The binder covers a surface of a bacterial cupin made up of several loops, including the stretch at the N-terminus, and parts of the neighbouring strands. Prolines and other small or nonpolar residues lie there among charged side chains, many of them acidic.

Target sequence: MHDRPKAIPTRQVSNERVIVTEWRFAPGAETGWHIHQHDYVVVPQTDGQLLLETTQGNRESQLHAGSSYAGLKGVEHNVVNATDHEVVFIEVEIL

Starting nanobody sequence: EVQLVESGGGVVQPGGSLRLSCAASGFTFDPNLMYWYRQAAGIERELIASISSGGTTYYVDSVKGRFTISRDNSENTMYLQMNSLRAEDTGLYYCAALEFRTVGGRRSPDSYWGQGTLVTVSS

Structure prediction before any mutation:
């Protein structure tokens, strides 16, 4: 019951080739632990800083609006907005 | 020992106003974020507003323009001014805090919760 705020996913595209989800994070919000089932691309819409909780220890990642990056199937983590402002990124999963 | 104690809940008529307080103690530094949540009967607890130690505020759409969060770090107290109250604002209001602490050279988020104060908006 002692959850941080939950990040809000909004599905934008879902077809045979891609799933596109907007992730909107209130300050301190988190996705919850998850394992990526597909390779993916992250397209930040805002600047920000993410705290990534992983089984190997915590890491931090800087987001720069418009500066995309990729991730691999199999990544397991919980993603936390480590800033005091709303953070938004688009996640494109490649099927 | 970190403690968060809410006060100021009560019964008000629709359209009325109420001010909640959250007294915080036991933090070494001002917590990075403080929050107000509410929980109506049969519904999951929902975030309604946050304020950072630097004063940056965030509101969910349902309360924007009606509620104002504020924070007095010198008094270790957070406030929620609630105006234009509606029946759907009825619920148990919780104060919460989030602190990013360094543990073993790595940052870790720690959460703290108050016990809640009841707000009833009745016609």
């Amino acid at each position: 019951m002692h959850d941080r705020p939950k990040a809000i996913p909004t599905r934008q595209v879902s077809n045979e080739r891609v799933i596109v989800t907007e992730w909107r994070f209130a300050p301190g919000a988190e996705t919850g632990w998850h394992i990526h089932q597909h390779d993916y691309v992250v397209v930040p819409q805002t600047d920000g800083q993410l705290l990534l909780e992983t089984t190997q220890g915590n890491r931090e990642s800087q987001l720069h609006a418009g500066s995309s990056y990729a991730g691999l199937k199999g990544v397991e983590h919980n993603v936390v907005n480590a800033t005091d402002h709303e953070v938004v990124f688009i996640e494109v999963e490649i099927l | 020992e970190v403690q968060l104690v809410e006060s100021g809940g009560g019964v008000v008529q629709p359209g009325g106003s109420l001010r909640l307080s959250c007294a915080a103690s036991g933090f070494t530094f001002d917590p990075n974020l403080m929050y107000w949540y509410r929980q109506a009967a049969g519904i999951e607890r929902e975030l309604i507003a946050s304020i950072s130690s630097g004063g940056t505020t965030y509101y969910v759409d349902s309360v924007k323009g009606r509620f104002t969060i504020s924070r007095d770090n010198s008094e270790n107290t957070m406030y929620l001014q609630m105006n234009s109250l509606r029946a759907e604002d009825t619920g148990l209001y919780y104060c919460a805090a989030l602190e990013f602490r360094t543990v073993g050279g790595r940052r870790s988020p720690d959460s703290y919760w108050g016990q809640g104060t009841l707000v009833t908006v009745s016609s």

All structures and effects on binding described here are predicted by computation, not measured in the laboratory. Residues are numbered sequentially along each chain, without an antibody numbering scheme.

In the starting design, CDR1 and CDR2 sit against the target loops around P5, P27 and D84. CDR3 reaches from target R4 across L51 to N58 and E60, and a few framework residues meet the target's N-terminal stretch. Each variant is made from the best design so far and compared with it.

## Variant 1: T56H/L98Q

T56H/L98Q ranks far worse than the starting design. In CDR2, T56 hydrogen-bonds to target D84, while L98 in CDR3 rests against target R4 and G28. Histidine is bulkier than threonine and glutamine more polar than leucine, so either could disturb the fit, but the variant has no reliable pose to inspect.

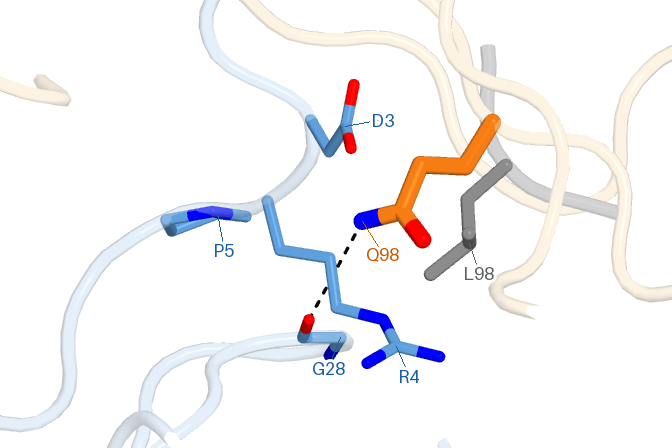
L98Q beside target D3, R4, P5 and G28, with the old side chain gray, the new one orange and target residues blue. Only one of the repeated predictions is pictured each time, with dashes for its possible hydrogen bonds; the text follows the consensus of the predictions, so the two can differ.

## Variant 2: Y58K/S108R

Y58K/S108R also ranks far lower, and its placement is uncertain. Y58 in CDR2 lies against target A26, P27 and E86, whereas S108 in CDR3 only grazes target N58. Losing a flat ring beside a proline is a plausible cost, though a long arginine at 108 may also fit poorly.

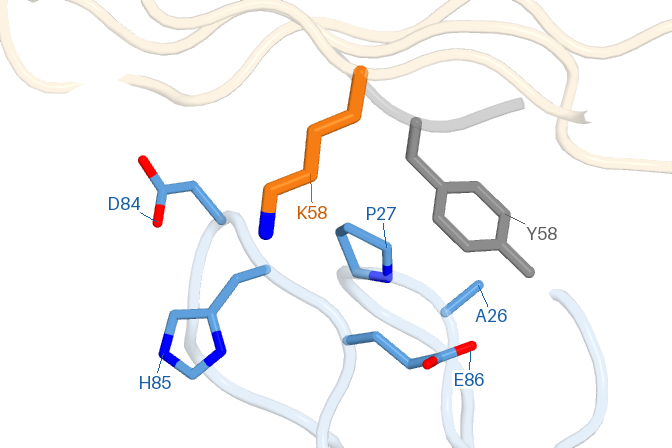
Y58K with target A26, P27 and E86.

## Variant 3: S52G/T102R

S52G/T102R ranks better and becomes the best design so far. In CDR3, T102 has no lasting contact with the target, but R102 forms a salt bridge with target E60. Binder R107 also gains a hydrogen bond to target Q49 and packing against E60. In CDR2, glycine gives up the hydrogen bond from S52 to target D84. The gains around E60 may outweigh that loss, although the two changes are not tested separately.

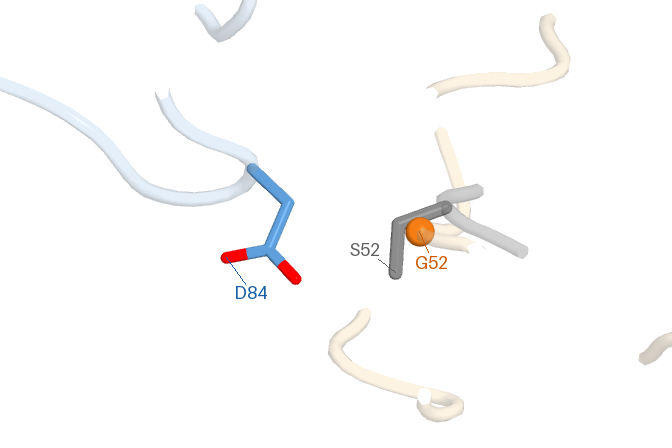
S52G next to target D84.

## Variant 4: T56N/P109D

With T56N/P109D, the design ranks worse. N56 keeps the hydrogen bond to target D84. In CDR3, D109 trades proline's packing against target R4 and L51 for a salt bridge with R4. The binder shifts, its L98 losing contact with R4 and its R107 losing the bond to target Q49. The new charge pair apparently fails to make up for the disturbed fit.

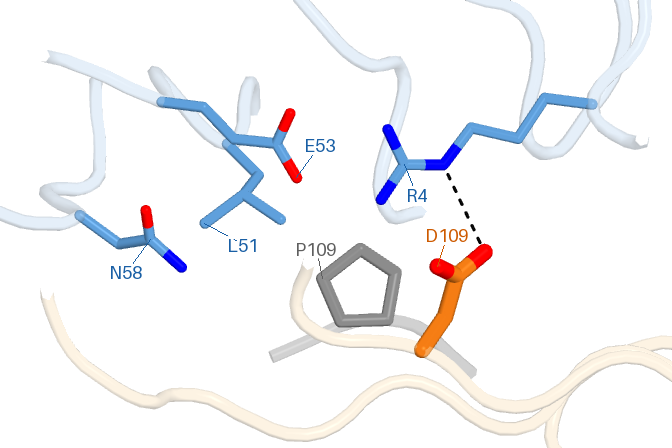
P109D among target R4, L51, E53 and N58.

## Variant 5: G52R/S111K

G52R/S111K ranks much lower and yields no dependable complex. G52 sits just within reach of target D84, and S111 in CDR3 leans on target D3. Positive charges might seem to suit these acidic neighbours, but there may be too little room for such long side chains, particularly in place of glycine.

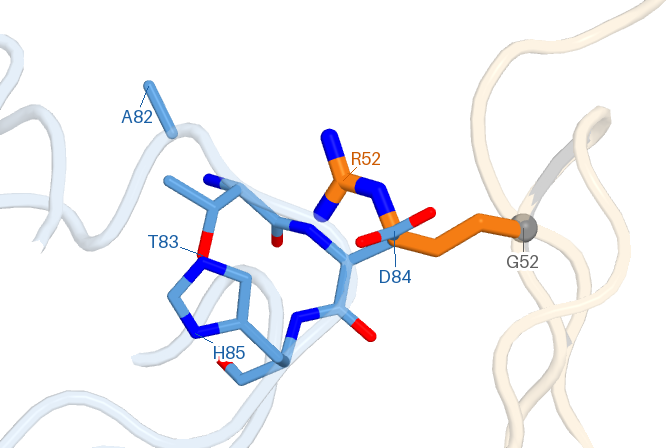
G52R laid onto the earlier design's pose, near target A82, T83, D84 and H85.

## Variant 6: R106E/S108T

R106E/S108T ranks higher, and both CDR3 changes are carried forward. R106 hydrogen-bonds to the backbone of target Q56 but holds its positive charge close to target R59. E106 instead lies against target G57 and N58 and bonds to the N58 backbone. T108, like the serine, only brushes N58, so relief of charge repulsion is the likelier explanation. Binder P109 and W113 also pick up contacts with target E53 and H2, respectively.

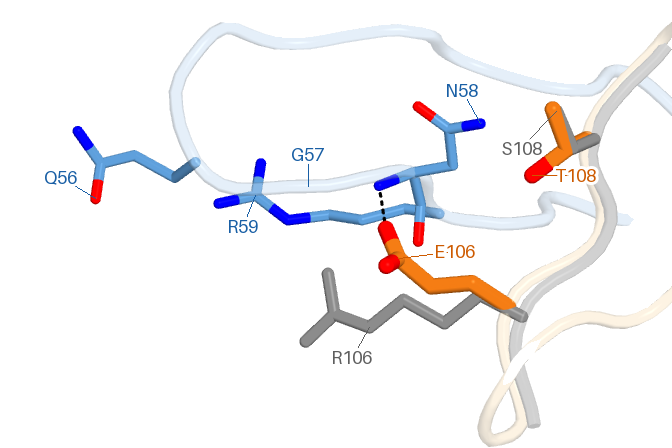
R106E/S108T alongside target Q56, G57, N58 and R59.

## Variant 7: G52S/T56I/E106R

G52S/T56I/E106R ranks lower than the best design so far. S52 and I56 both touch target D84, but isoleucine lacks the hydroxyl with which threonine bonds to it. R106 keeps the bond to the backbone of target N58, yet loses contact with target G57 and restores a positive charge. The lost hydrogen bond and the charge reversal could each contribute.

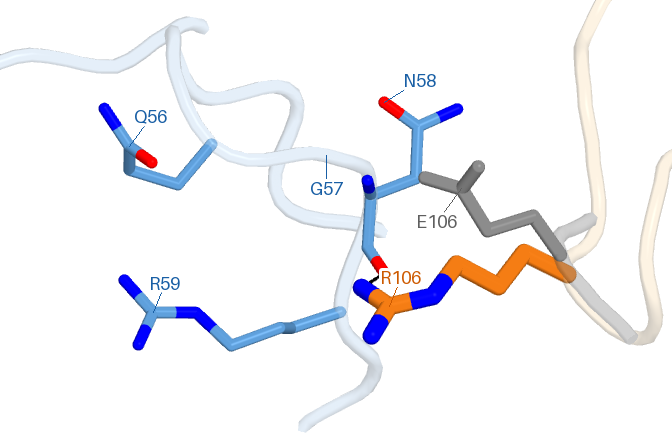
E106R alongside target Q56, G57, N58 and R59.

## Variant 8: L33F/Y35M

The CDR1 pair L33F/Y35M ranks far worse. L33 fits against target P27 and D84, while Y35 covers target P5 and hydrogen-bonds to the P27 backbone. Methionine offers neither ring nor hydroxyl, and phenylalanine may crowd the leucine's space. The variant cannot be placed reliably enough to check either idea.

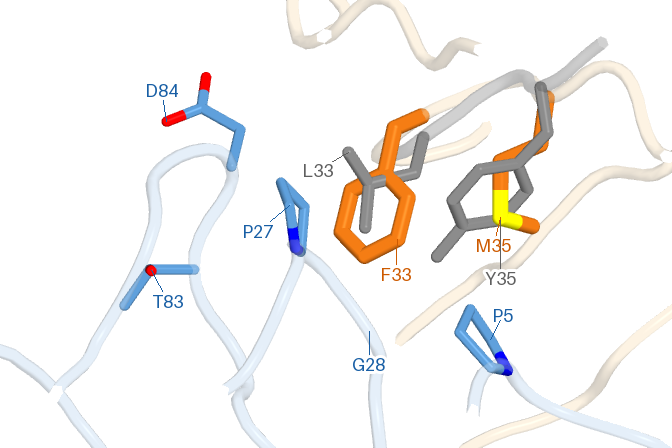
L33F/Y35M with target P5, P27, G28 and D84.

## Variant 9: Y35V/R102K

Y35V/R102K ranks far lower, again without a trustworthy pose. Lysine retains the charge that R102 uses to pair with target E60, though its reach is shorter. Valine is the more drastic change, since it cannot supply tyrosine's hydrogen bond to target P27 and probably falls short of target P5.

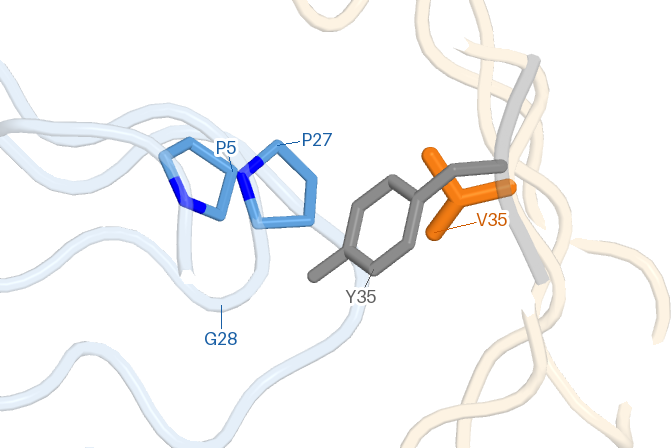
Y35V near target P5, P27 and G28.

## Variant 10: E106Y/R107Y

With E106Y/R107Y, the design ranks much worse and its position on the target is unresolved. Both original residues hydrogen-bond to target N58, and R107 also bonds to target Q49 and pairs with target E60. Two bulky neutral rings probably suit this polar patch poorly, and tyrosine cannot replace the salt bridge.

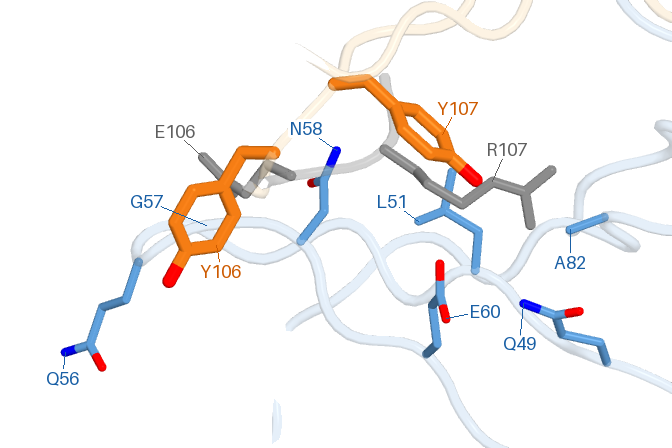
E106Y/R107Y with target Q49, G57, N58 and E60.

## Variant 11: L33M/T56R

L33M/T56R ranks far lower. Methionine replaces the branched leucine against target P27 and D84, and arginine replaces the short threonine bonded to D84. Arginine could in principle pair with aspartate, but may be too long at such close range. No dependable pose shows where either new side chain goes.

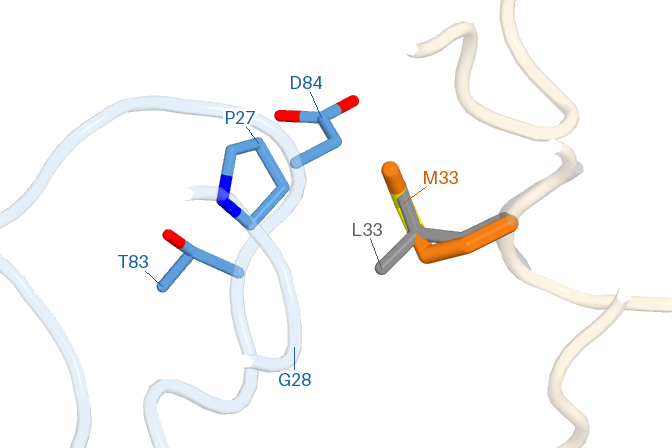
L33M beside target P27, G28, T83 and D84.

## Variant 12: G52H/F100I/E106S

G52H/F100I/E106S ranks much worse. Histidine adds bulk beside target D84, isoleucine removes the CDR3 ring that covers target L51, V80 and A82, and serine shortens the side chain lying along target G57 and N58. With three patches altered and the complex uncertain, the cause cannot be assigned.

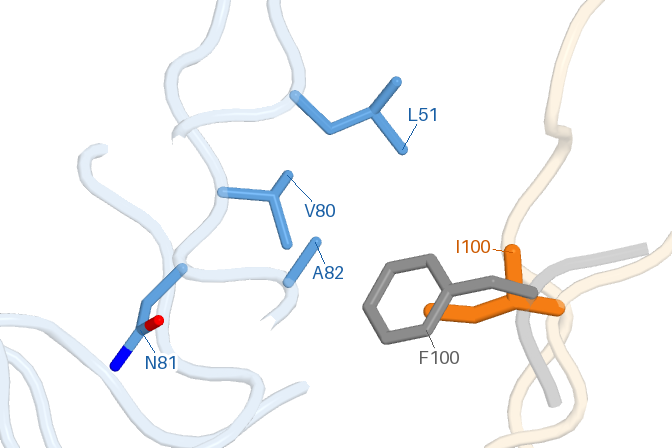
F100I with target L51, V80, N81 and A82.

## Variant 13: S50R/S111D

S50R/S111D also ranks far worse and lacks a reliable pose. S50 in CDR2 only skims target P27, as S111 does target R4, so lost contacts explain little. A small residue may matter for the room it leaves, and arginine at 50 could obstruct the approach to the P27 loop.

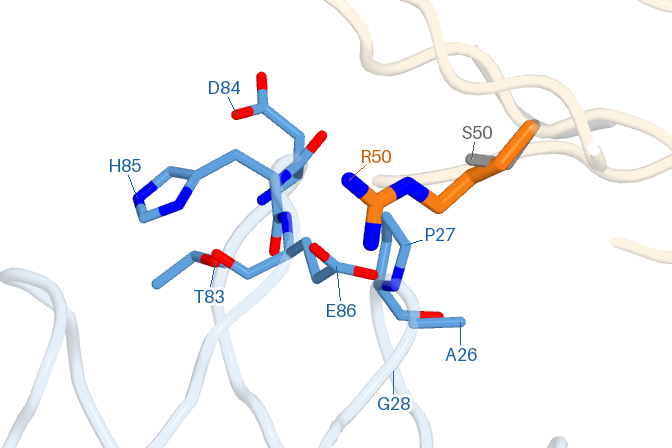
S50R laid onto the earlier design's pose, near target P27, G28, D84 and E86.

## Variant 14: F29S/P31D/P109A

F29S/P31D/P109A ranks better, and all three changes are kept. Positions 29 and 31 in CDR1 have no persistent target contact before or after. A109 gives up proline's packing against target R4, L51 and E53, and makes a backbone hydrogen bond to R4. Meanwhile, binder F100 loses contact with target L51 and V80, and binder R107 loses its salt bridge to target E60. These contacts do not readily explain the gain, which might come from altered loop shape or flexibility.

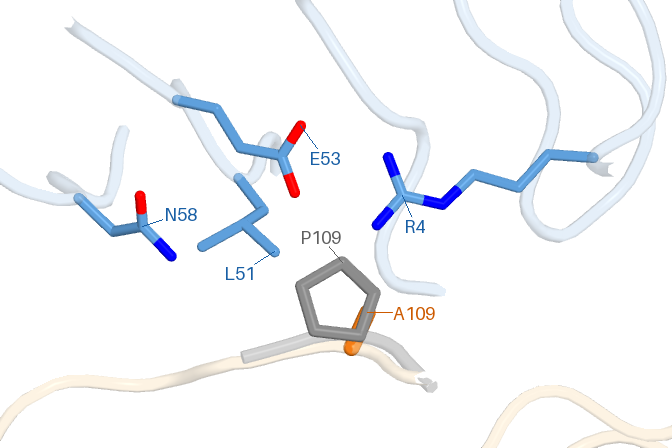
P109A among target R4, L51, E53 and N58.

## Variant 15: Y35I/L98E

Y35I/L98E ranks far lower than the best design so far. I35 no longer engages the target, losing tyrosine's contact with target P5 and its bond to the target P27 backbone. E98 stays against target R4 and adds a salt bridge to it, but leaves target G28. Neither that bridge nor a new contact between binder Y37 and P5 appears to compensate.

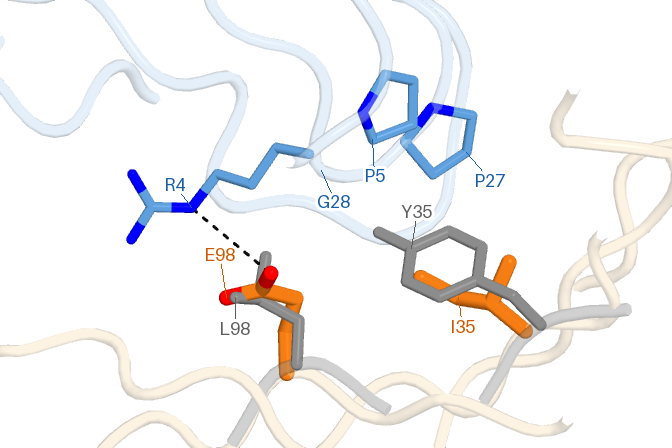
Y35I/L98E with target R4, P5, P27 and G28.

## Variant 16: Y35E/Y58V

Y35E/Y58V ranks much worse, with no settled placement. It removes both binder tyrosines that meet target P27. A charged glutamate cannot donate a hydrogen bond as the Y35 hydroxyl can, and valine probably covers much less of target A26, P27 and E86 than Y58 does.

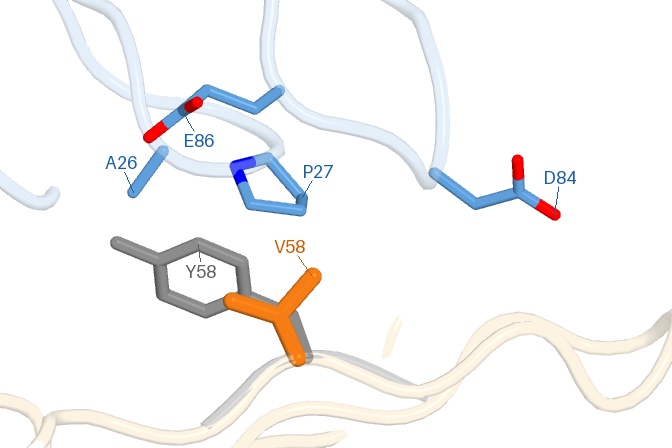
Y58V laid onto the earlier design's pose, beside target A26, P27, D84 and E86.

## Variant 17: L98G/S111R

With L98G/S111R, the design ranks far lower. G98 loses leucine's contacts with target R4 and G28, and binder Y35 comes away from target P5. Where serine makes only glancing contact, R111 bonds to the backbone of target D3 and presses against R4, bringing two positive charges together. A packing gap and charge repulsion are both plausible costs.

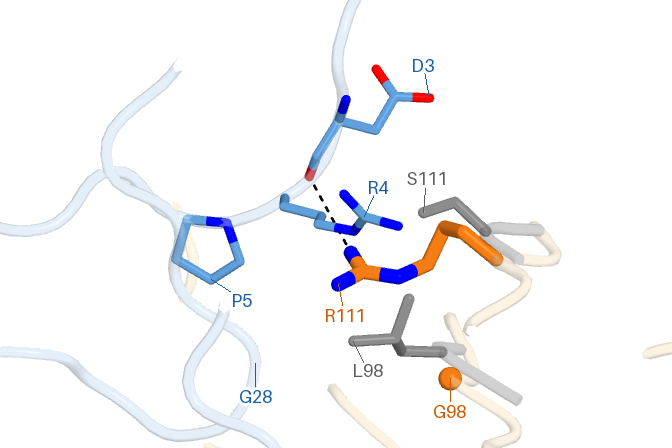
L98G/S111R with target D3, R4, P5 and G28.

## Variant 18: Y58F/T108S

Y58F/T108S ranks about the same and is not carried forward. F58 keeps tyrosine's contacts with target A26, P27 and E86, and either residue at 108 only grazes target L51 and N58. Binder R107 regains its salt bridge with target E60. The result suggests that the ring at 58 matters more than its hydroxyl.

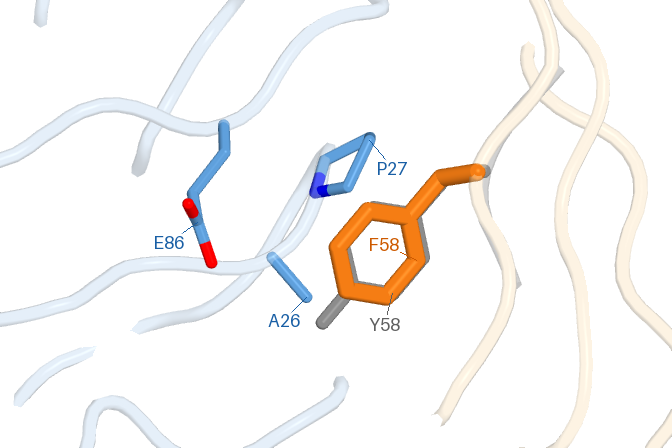
Y58F against target A26, P27 and E86.

## Variant 19: Y58V/L98Y

Y58V/L98Y ranks far worse, and the complex cannot be modelled with confidence. Valine removes the ring lying over target A26, P27 and E86, while tyrosine may be too large for the space leucine fills beside target R4 and G28.

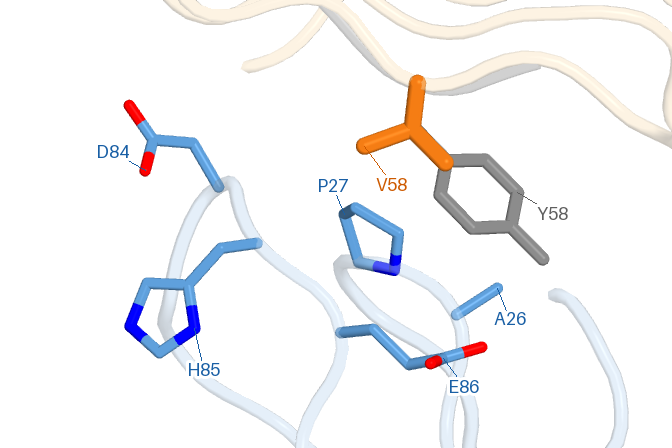
Y58V laid onto the earlier design's pose, near target A26, P27, H85 and E86.

## The best design

Variant 14 is the best overall. It carries F29S/P31D/S52G/T102R/R106E/S108T/P109A, ranks far better than the starting design and has a confidently predicted interface.

Final sequence: EVQLVESGGGVVQPGGSLRLSCAASGFTSDDNLMYWYRQAAGIERELIASIGSGGTTYYVDSVKGRFTISRDNSENTMYLQMNSLRAEDTGLYYCAALEFRRVGGERTADSYWGQGTLVTVSS

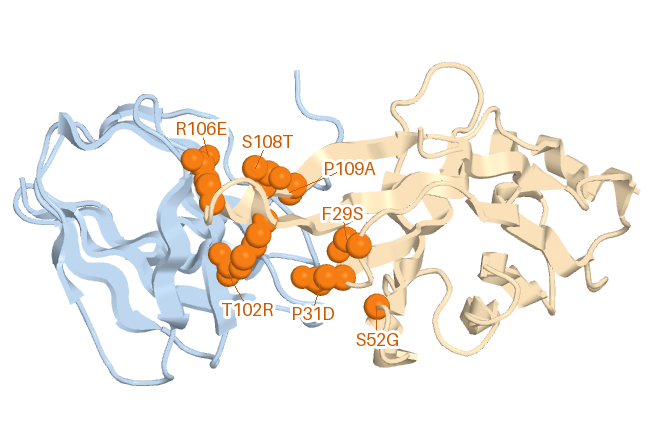
The whole final complex, with the target pale blue, the binder pale orange and side chains that differ from the start as orange spheres.

## What this target wants from a binder

Every variant combines changes, so preferences at single positions are inferences. Around target R4, P5, P27 and G28, the predictions favor close packing by tyrosine at binder position 35, with its ring and hydrogen bond, an aromatic ring at 58, and leucines at 33 and 98. Beside target D84 and P27, they favor compact residues: a hydrogen-bonding threonine at 56, glycine at 52 and serine at 50.

In CDR3, the favored arrangement has arginines at 102 and 107 facing target E60, glutamate at 106 along target G57 and N58, phenylalanine at 100 against target A82, and alanine at 109 with its backbone bonded to target R4.

The predictions disfavor removing the rings at 35 or 58, replacing L98, adding bulk at 50, 52 or 56, and placing positive charge near target R4 or R59. Both variants that gain a salt bridge to R4 also lose packing and rank lower, so a new charge pair is expected to help most when the surrounding fit is preserved.